Biochemist: The target is a DUF4097 domain-containing protein from Oceanobacillus iheyensis, possibly just one domain of it: MTFDDVVGNITGKTKAGQITFANDHIDQSIQLETGHGKIVLETEQNPANAEFDVQTGSGKIDILGQYTGNTVIGNGENLIKLKTGAGSITIY

The starting binder is this antibody Fv: VH: EVKLVESGGGLVKLGGSLKLSCAASGFTFEDYRMSWVRQTPEKRLELVAAIIHDDGYTYYPDTVKGLFTISRDNAKNTLYLQMSRLKSEDTALYYCTRYSGGEQNVPGLLYWGQGTSVTVSS VL: DIVLTQSTSSLSASLGDRVTITCRASQDIYNYLSWYQQRPDGTVKLLIYYASKLQSGVPSRFSGSGSGTDYSLTITNLEQEDIATYFCQQQYNPKKITFGGGTKLEIK

Where do they meet?

Structural biologist: VH faces target K60, D62 and the L64 to Y67 loop, while VL covers the Q45 to A48 loop. Both reach target Y92. Numbering is sequential along each chain, and residues without a VH or VL label are the target's. All structures and outcomes here are computed predictions, not measurements.

Biochemist: Call the best design so far the template. What does VH D31N do to it?

Structural biologist: VH D31, in CDR-H1, forms a salt bridge with target K60. The change is computed to be neutral, so the template stays. Asparagine only grazes the lysine, which suggests that this bridge contributes little.

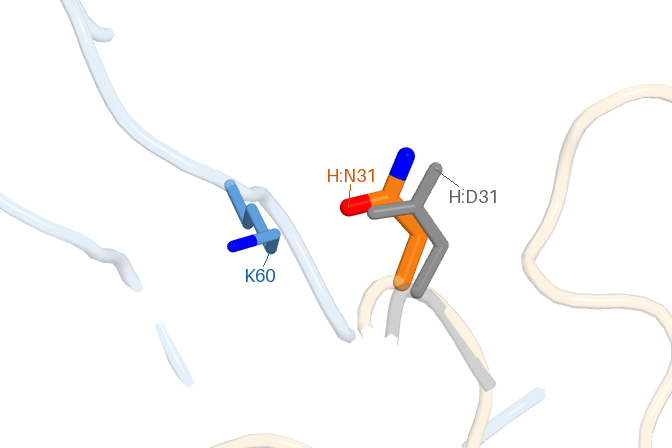
VH D31N beside target K60, with the old side chain gray, the new one orange and the target blue. Dashes in these pictures mark polar contacts in a single prediction; the text follows the consensus of the predictions, so the two can differ.

Biochemist: What about VH R33W?

Structural biologist: This CDR-H1 arginine makes a salt bridge with target D62, lies against L64 and G65, and hydrogen-bonds to the I91 backbone. The modelled interface improves, and this variant becomes the template. Tryptophan hydrogen-bonds to D62, still covers L64 and G65, and reaches target Y92. VL K95 gains a bond to the T43 backbone, while some packing elsewhere is lost. The indole probably suits this largely nonpolar patch while still offering the aspartate a donor.

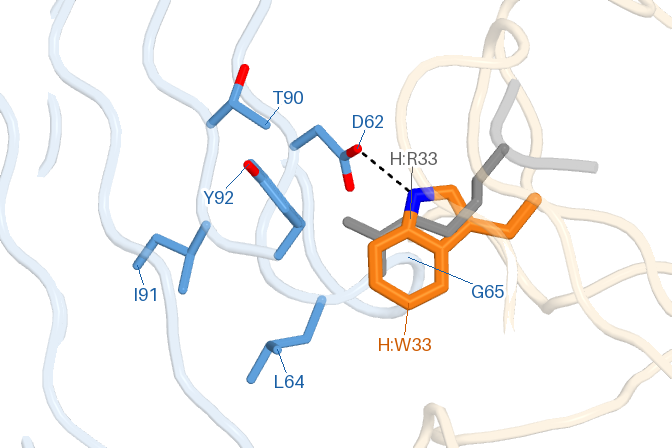
VH R33W among target D62, L64, G65, I91 and Y92.

Biochemist: And VH W33F + VH Y57I + VL Y32F?

Structural biologist: VH W33 holds the patch just described, and VH Y57 in CDR-H2 rests on target Y92. VL Y32 in CDR-L1 touches N46 and bonds to the P47 backbone. The modelled interface deteriorates sharply. The replacements all still touch the target, but the hydrogen bonds to D62 and P47 disappear. Phenylalanine's lack of a side-chain donor is a plausible cause, though no single change can be blamed.

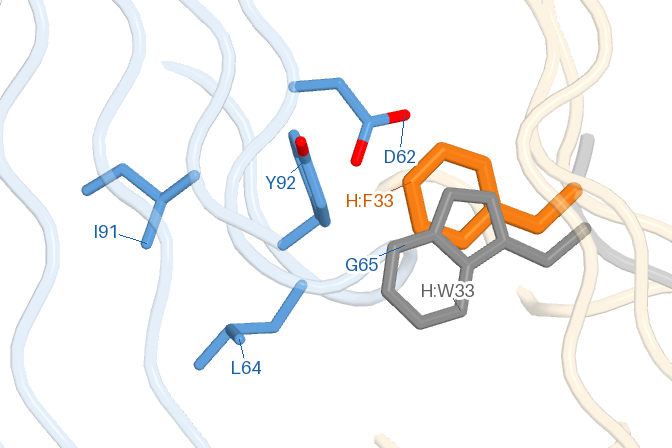
VH W33F with target D62, L64, G65 and Y92.

Biochemist: How does VL Y92I fare?

Structural biologist: This CDR-L3 tyrosine lies along target Q45 and N46, hydrogen-bonding to Q45 and pairing backbones with N46. The change is computed to be unfavorable. Isoleucine keeps the backbone pairing and touches Q45, but loses the Q45 bond and the packing against N46. A short, branched side chain may cover this loop less well than a ring, despite new contacts from its neighbors.

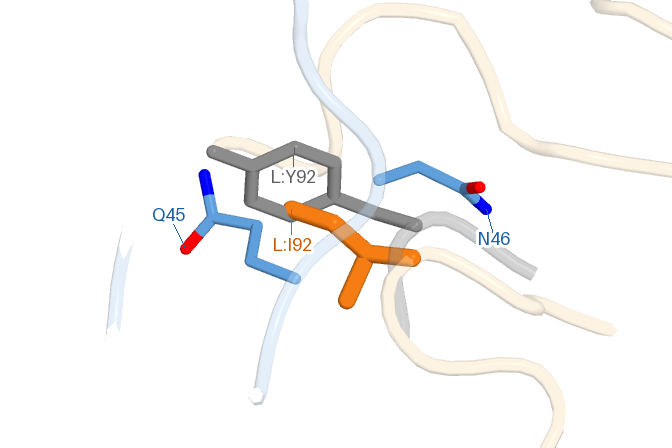
VL Y92I beside target Q45 and N46.

Biochemist: What happens with VH W33A + VH T58S + VL Q91N?

Structural biologist: VH W33 spans target D62, L64, G65 and Y92, VH T58 has no steady contact, and the VL Q91 backbone bonds to N46. This variant is computed to be strongly unfavorable. The pose shifts, alanine merely skims D62 to L64, and VH G102 loses its backbone bond with Q66, although VL N91 now reaches that residue. Removing the indole probably leaves a gap, but its effect is not isolated.

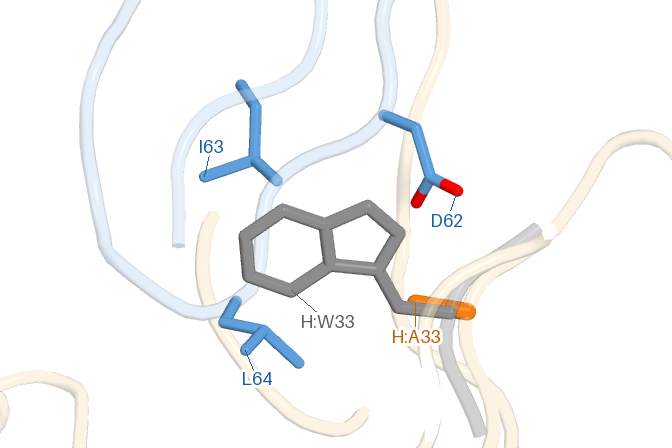
VH W33A near target D62, I63 and L64, with the old binder laid onto the new pose.

Biochemist: And VL Y30F + VL Y50M + VL P94F?

Structural biologist: These span the VL CDRs: VL Y30 touches target A48, VL Y50 touches I73, and VL P94 sits against N46 and L64. Here the modelled interface deteriorates. VL F30 retains A48, methionine lets go of I73, and VL F94 spreads across target T43 to N46, L64 and Y92. Wider contact need not mean better fit. Crowding, loss of proline's rigidity or the missing I73 contact could each be responsible.

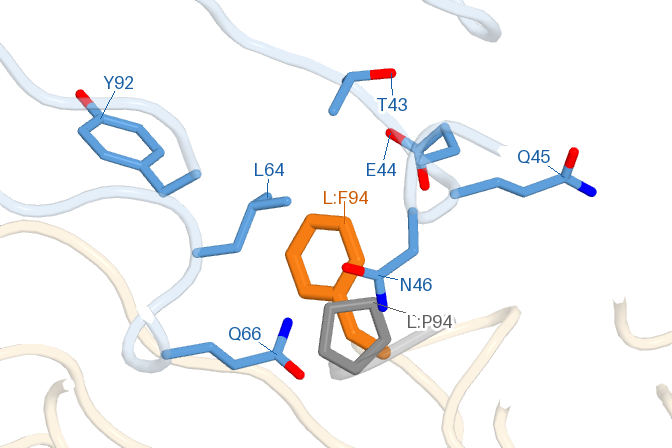
VL P94F among target T43 to N46, L64 and Y92.

Biochemist: What does VL Q55L do?

Structural biologist: This CDR-L2 glutamine makes no lasting contact with the target. The modelled interface is essentially unchanged, and the template stays. Leucine makes none either, which probably explains the indifference.

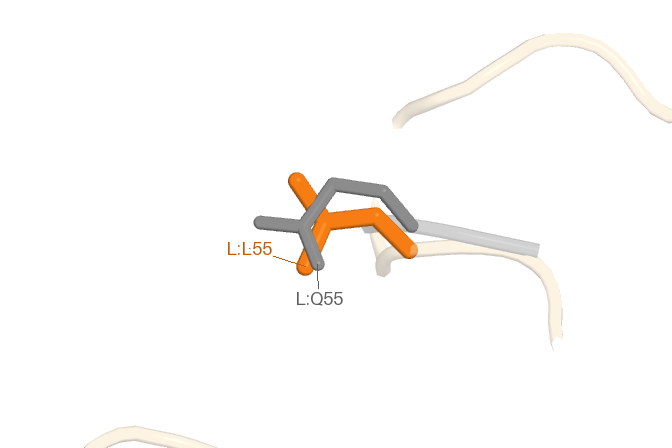
VL Q55L, with no target residue near enough to draw.

Biochemist: And VH F29I?

Structural biologist: VH F29 belongs to CDR-H1 but does not engage the target. The change is computed to be neutral and is not kept. Isoleucine also stays off the interface, and the loop appears to accept either hydrophobic residue.

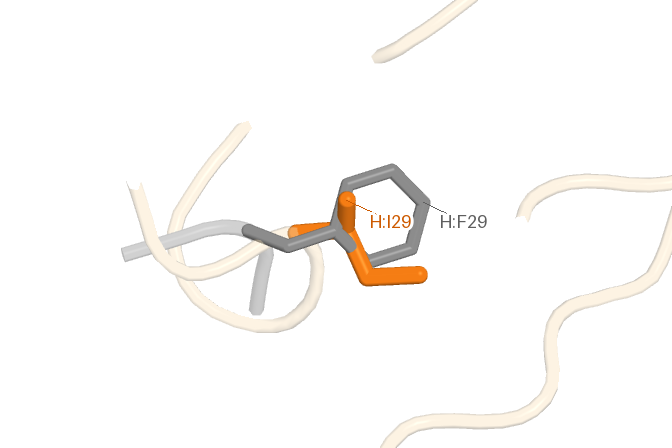
VH F29I, with no target residue within drawing range.

Biochemist: What about VL P94G?

Structural biologist: The proline nestles against target N46 and L64. Replacing it is computed to be unfavorable. Glycine only brushes E44 and N46, and the backbone bond between VH G102 and Q66 is lost, though VH S100 picks up a bond to Q66. Together with the phenylalanine variant, this suggests that a compact, rigid residue fits best.

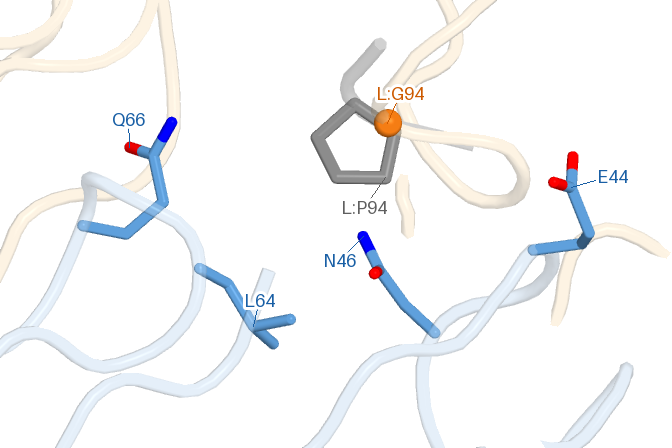
VL P94G with target E44, N46, L64 and Q66.

Biochemist: How about VH V106I + VL Y30L + VL N93Q?

Structural biologist: VH V106 grazes target Q66, VL Y30 leans on A48, and VL N93 grazes E44. The modelled interface holds level, so the template is retained. Leucine still covers A48 and the other replacements remain peripheral. Apparently that alanine's methyl group does not require an aromatic partner.

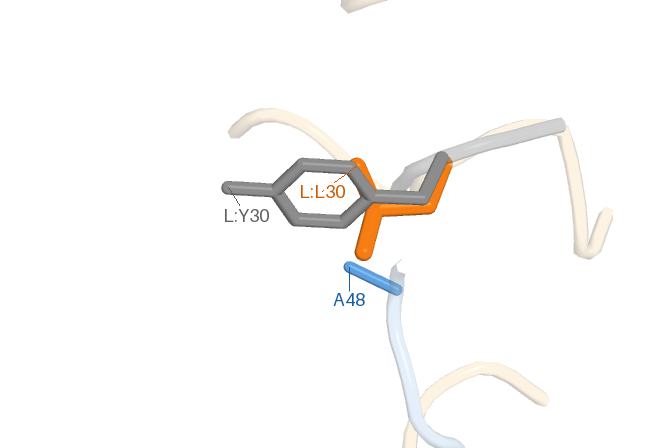
VL Y30L beside target A48.

Biochemist: What comes of VH D31R + VH Y99N + VH G102L?

Structural biologist: VH D31 pairs with target K60. In CDR-H3, VH Y99 skims G65 and VH G102 bonds backbone to backbone with Q66. The combination is computed to be unfavorable. Arginine puts positive charge beside K60, asparagine stays marginal, and VH L102 trades the Q66 bond for contacts with T68. Repulsion, altered backbone pairing or both may account for it.

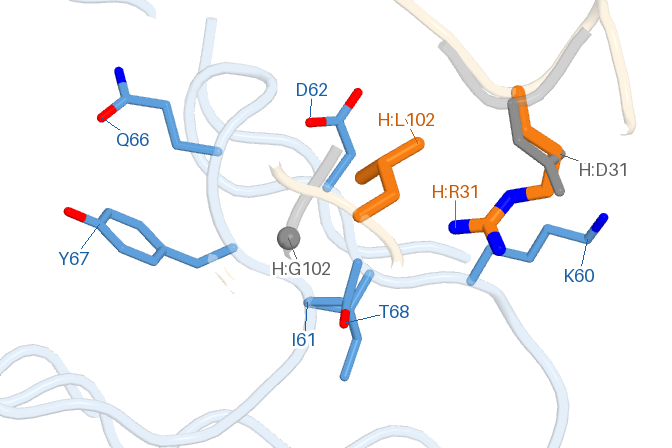
VH G102L and VH D31R with target K60, D62, Q66 and T68.

Biochemist: And VH Y99G + VH G108A + VL Y92Q?

Structural biologist: VH Y99 lightly touches target G65, the VH G108 backbone bonds to Q66, and VL Y92 covers Q45 and N46. The modelled interface deteriorates greatly. Both VH A108 and the unchanged VH G102 lack their Q66 bonds, while VL Q92 bonds to the N46 backbone without the ring's packing. The cost may be shared between a disturbed CDR-H3 and the missing aromatic surface.

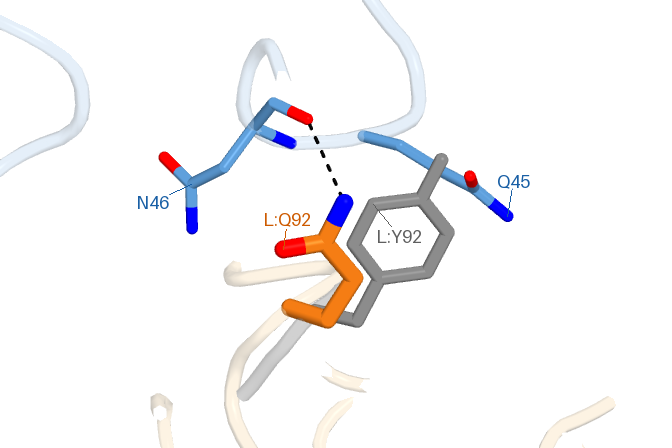
VL Y92Q next to target Q45 and N46.

Biochemist: What about VH Y57L + VH G108L + VL Y92L?

Structural biologist: In the template, VH Y57 meets target Y92, VH G108 bonds to Q66, and VL Y92 lies over Q45 and N46. These changes are computed to be highly unfavorable. No reliable pose emerges, so new contacts cannot explain the result. Losing aromatic rings while adding bulk at a loop glycine is one possible cause.

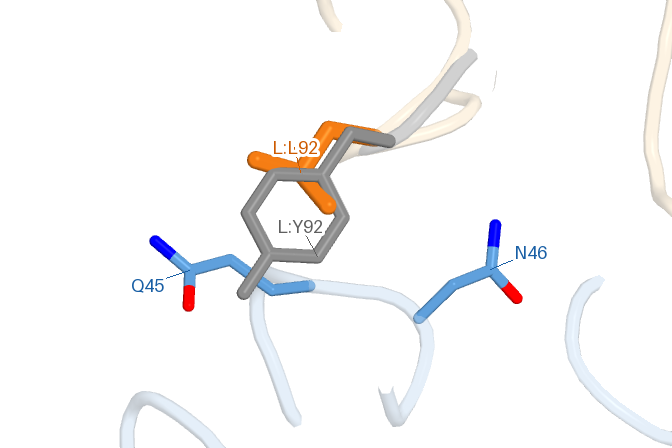
VL Y92L near target Q45 and N46, with the variant laid onto the template's pose.

Biochemist: And VH G101V + VH G102E + VH G108I?

Structural biologist: These CDR-H3 glycines bond through their backbones, VH G101 to target G65 and the others to Q66. The modelled interface deteriorates severely, and the binder's placement is too uncertain to read contacts. Glycine allows close approach and unusual backbone angles, which larger residues may prevent here.

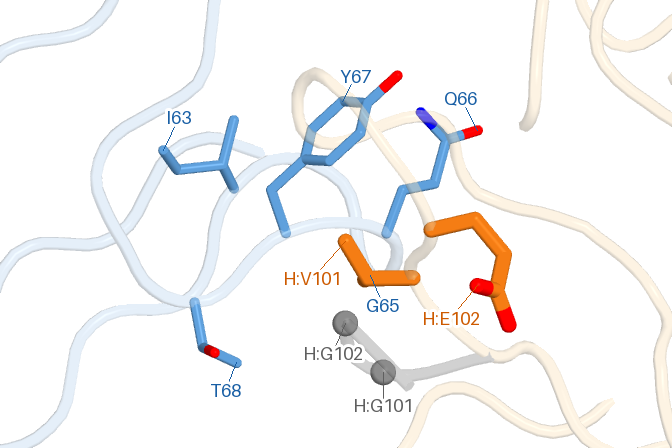
VH G101V and VH G102E near target G65 to T68, with the variant laid onto the template's pose.

Biochemist: What does VH T28N + VL Y92F + VL N93L do?

Structural biologist: VH T28 has no stable contact, VL Y92 covers target Q45 and N46 with a hydrogen bond to Q45, and VL N93 brushes E44. The variant is computed to be favorable and becomes the template. Phenylalanine keeps the packing and the N46 backbone pairing without the Q45 bond. VL L93 and VL P94 now rest against Q45, and VH N28 just reaches K60. The ring seems to matter more than its hydroxyl, and fuller coverage of Q45 may help, though the credit cannot be divided.

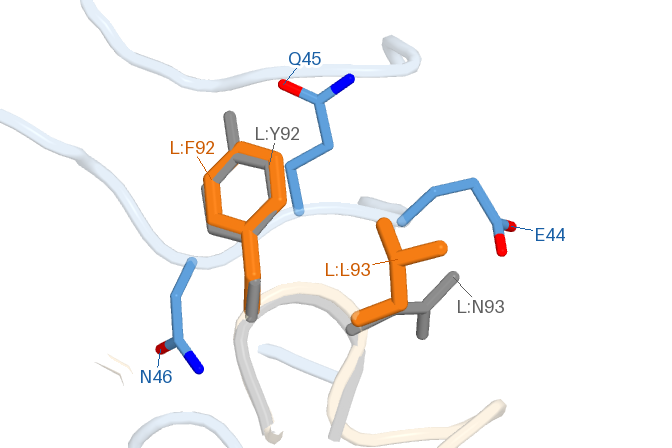
VL Y92F and VL N93L with target E44, Q45 and N46.

Biochemist: And VH F29I + VH L109I + VL Q55L?

Structural biologist: None of these residues, including VH L109 in CDR-H3, steadily touches the target. The modelled interface improves, and the changes are carried forward. The replacements make no steady contact either, so contacts do not explain the gain. VH F29I and VL Q55L are each neutral on the earlier template, which points to VH L109I or a combined effect, perhaps on loop support.

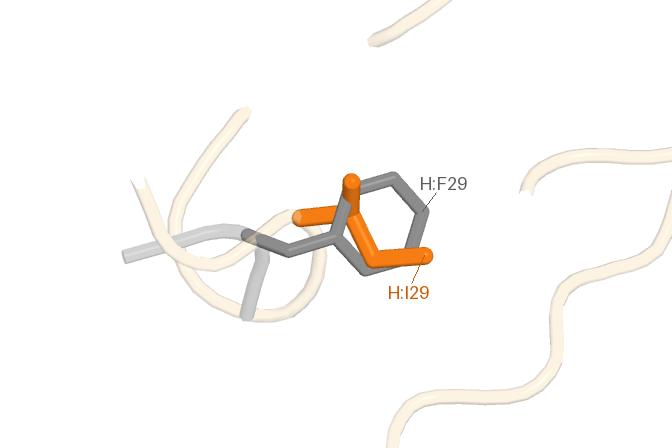
VH F29I, with no target residue close enough to show.

Biochemist: Which design is best overall?

Structural biologist: That one, whose modelled interface is confidently placed and greatly improved over the start. It carries VH T28N + VH F29I + VH R33W + VH L109I + VL Q55L + VL Y92F + VL N93L: VH: EVKLVESGGGLVKLGGSLKLSCAASGFNIEDYWMSWVRQTPEKRLELVAAIIHDDGYTYYPDTVKGLFTISRDNAKNTLYLQMSRLKSEDTALYYCTRYSGGEQNVPGILYWGQGTSVTVSS VL: DIVLTQSTSSLSASLGDRVTITCRASQDIYNYLSWYQQRPDGTVKLLIYYASKLLSGVPSRFSGSGSGTDYSLTITNLEQEDIATYFCQQQFLPKKITFGGGTKLEIK

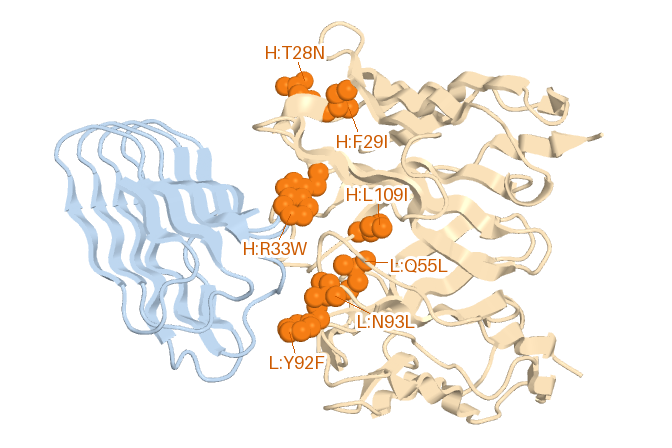
The final complex, with the target pale blue, the binder pale orange and side chains that differ from the start as orange spheres.

Biochemist: So what does this target want from a binder?

Structural biologist: The predictions favor tryptophan at VH 33, donating a hydrogen bond to target D62 while covering L64, G65 and Y92. They favor keeping glycines at VH 101, 102 and 108 for backbone bonds to G65 and Q66, although that evidence comes from combined changes.

Against target Q45 to P47, they favor an aromatic ring at VL 92 and proline at VL 94, probably with leucine at VL 93 and tyrosine at VL 32. There is more freedom at VL 30, where leucine serves, and at VH 31, where neutral asparagine is tolerated.

The changes to avoid, on these predictions, are shrinking VH 33, removing the ring at VL 92, replacing the VL 94 proline, adding bulk at those CDR-H3 glycines and, more tentatively, placing positive charge beside target K60.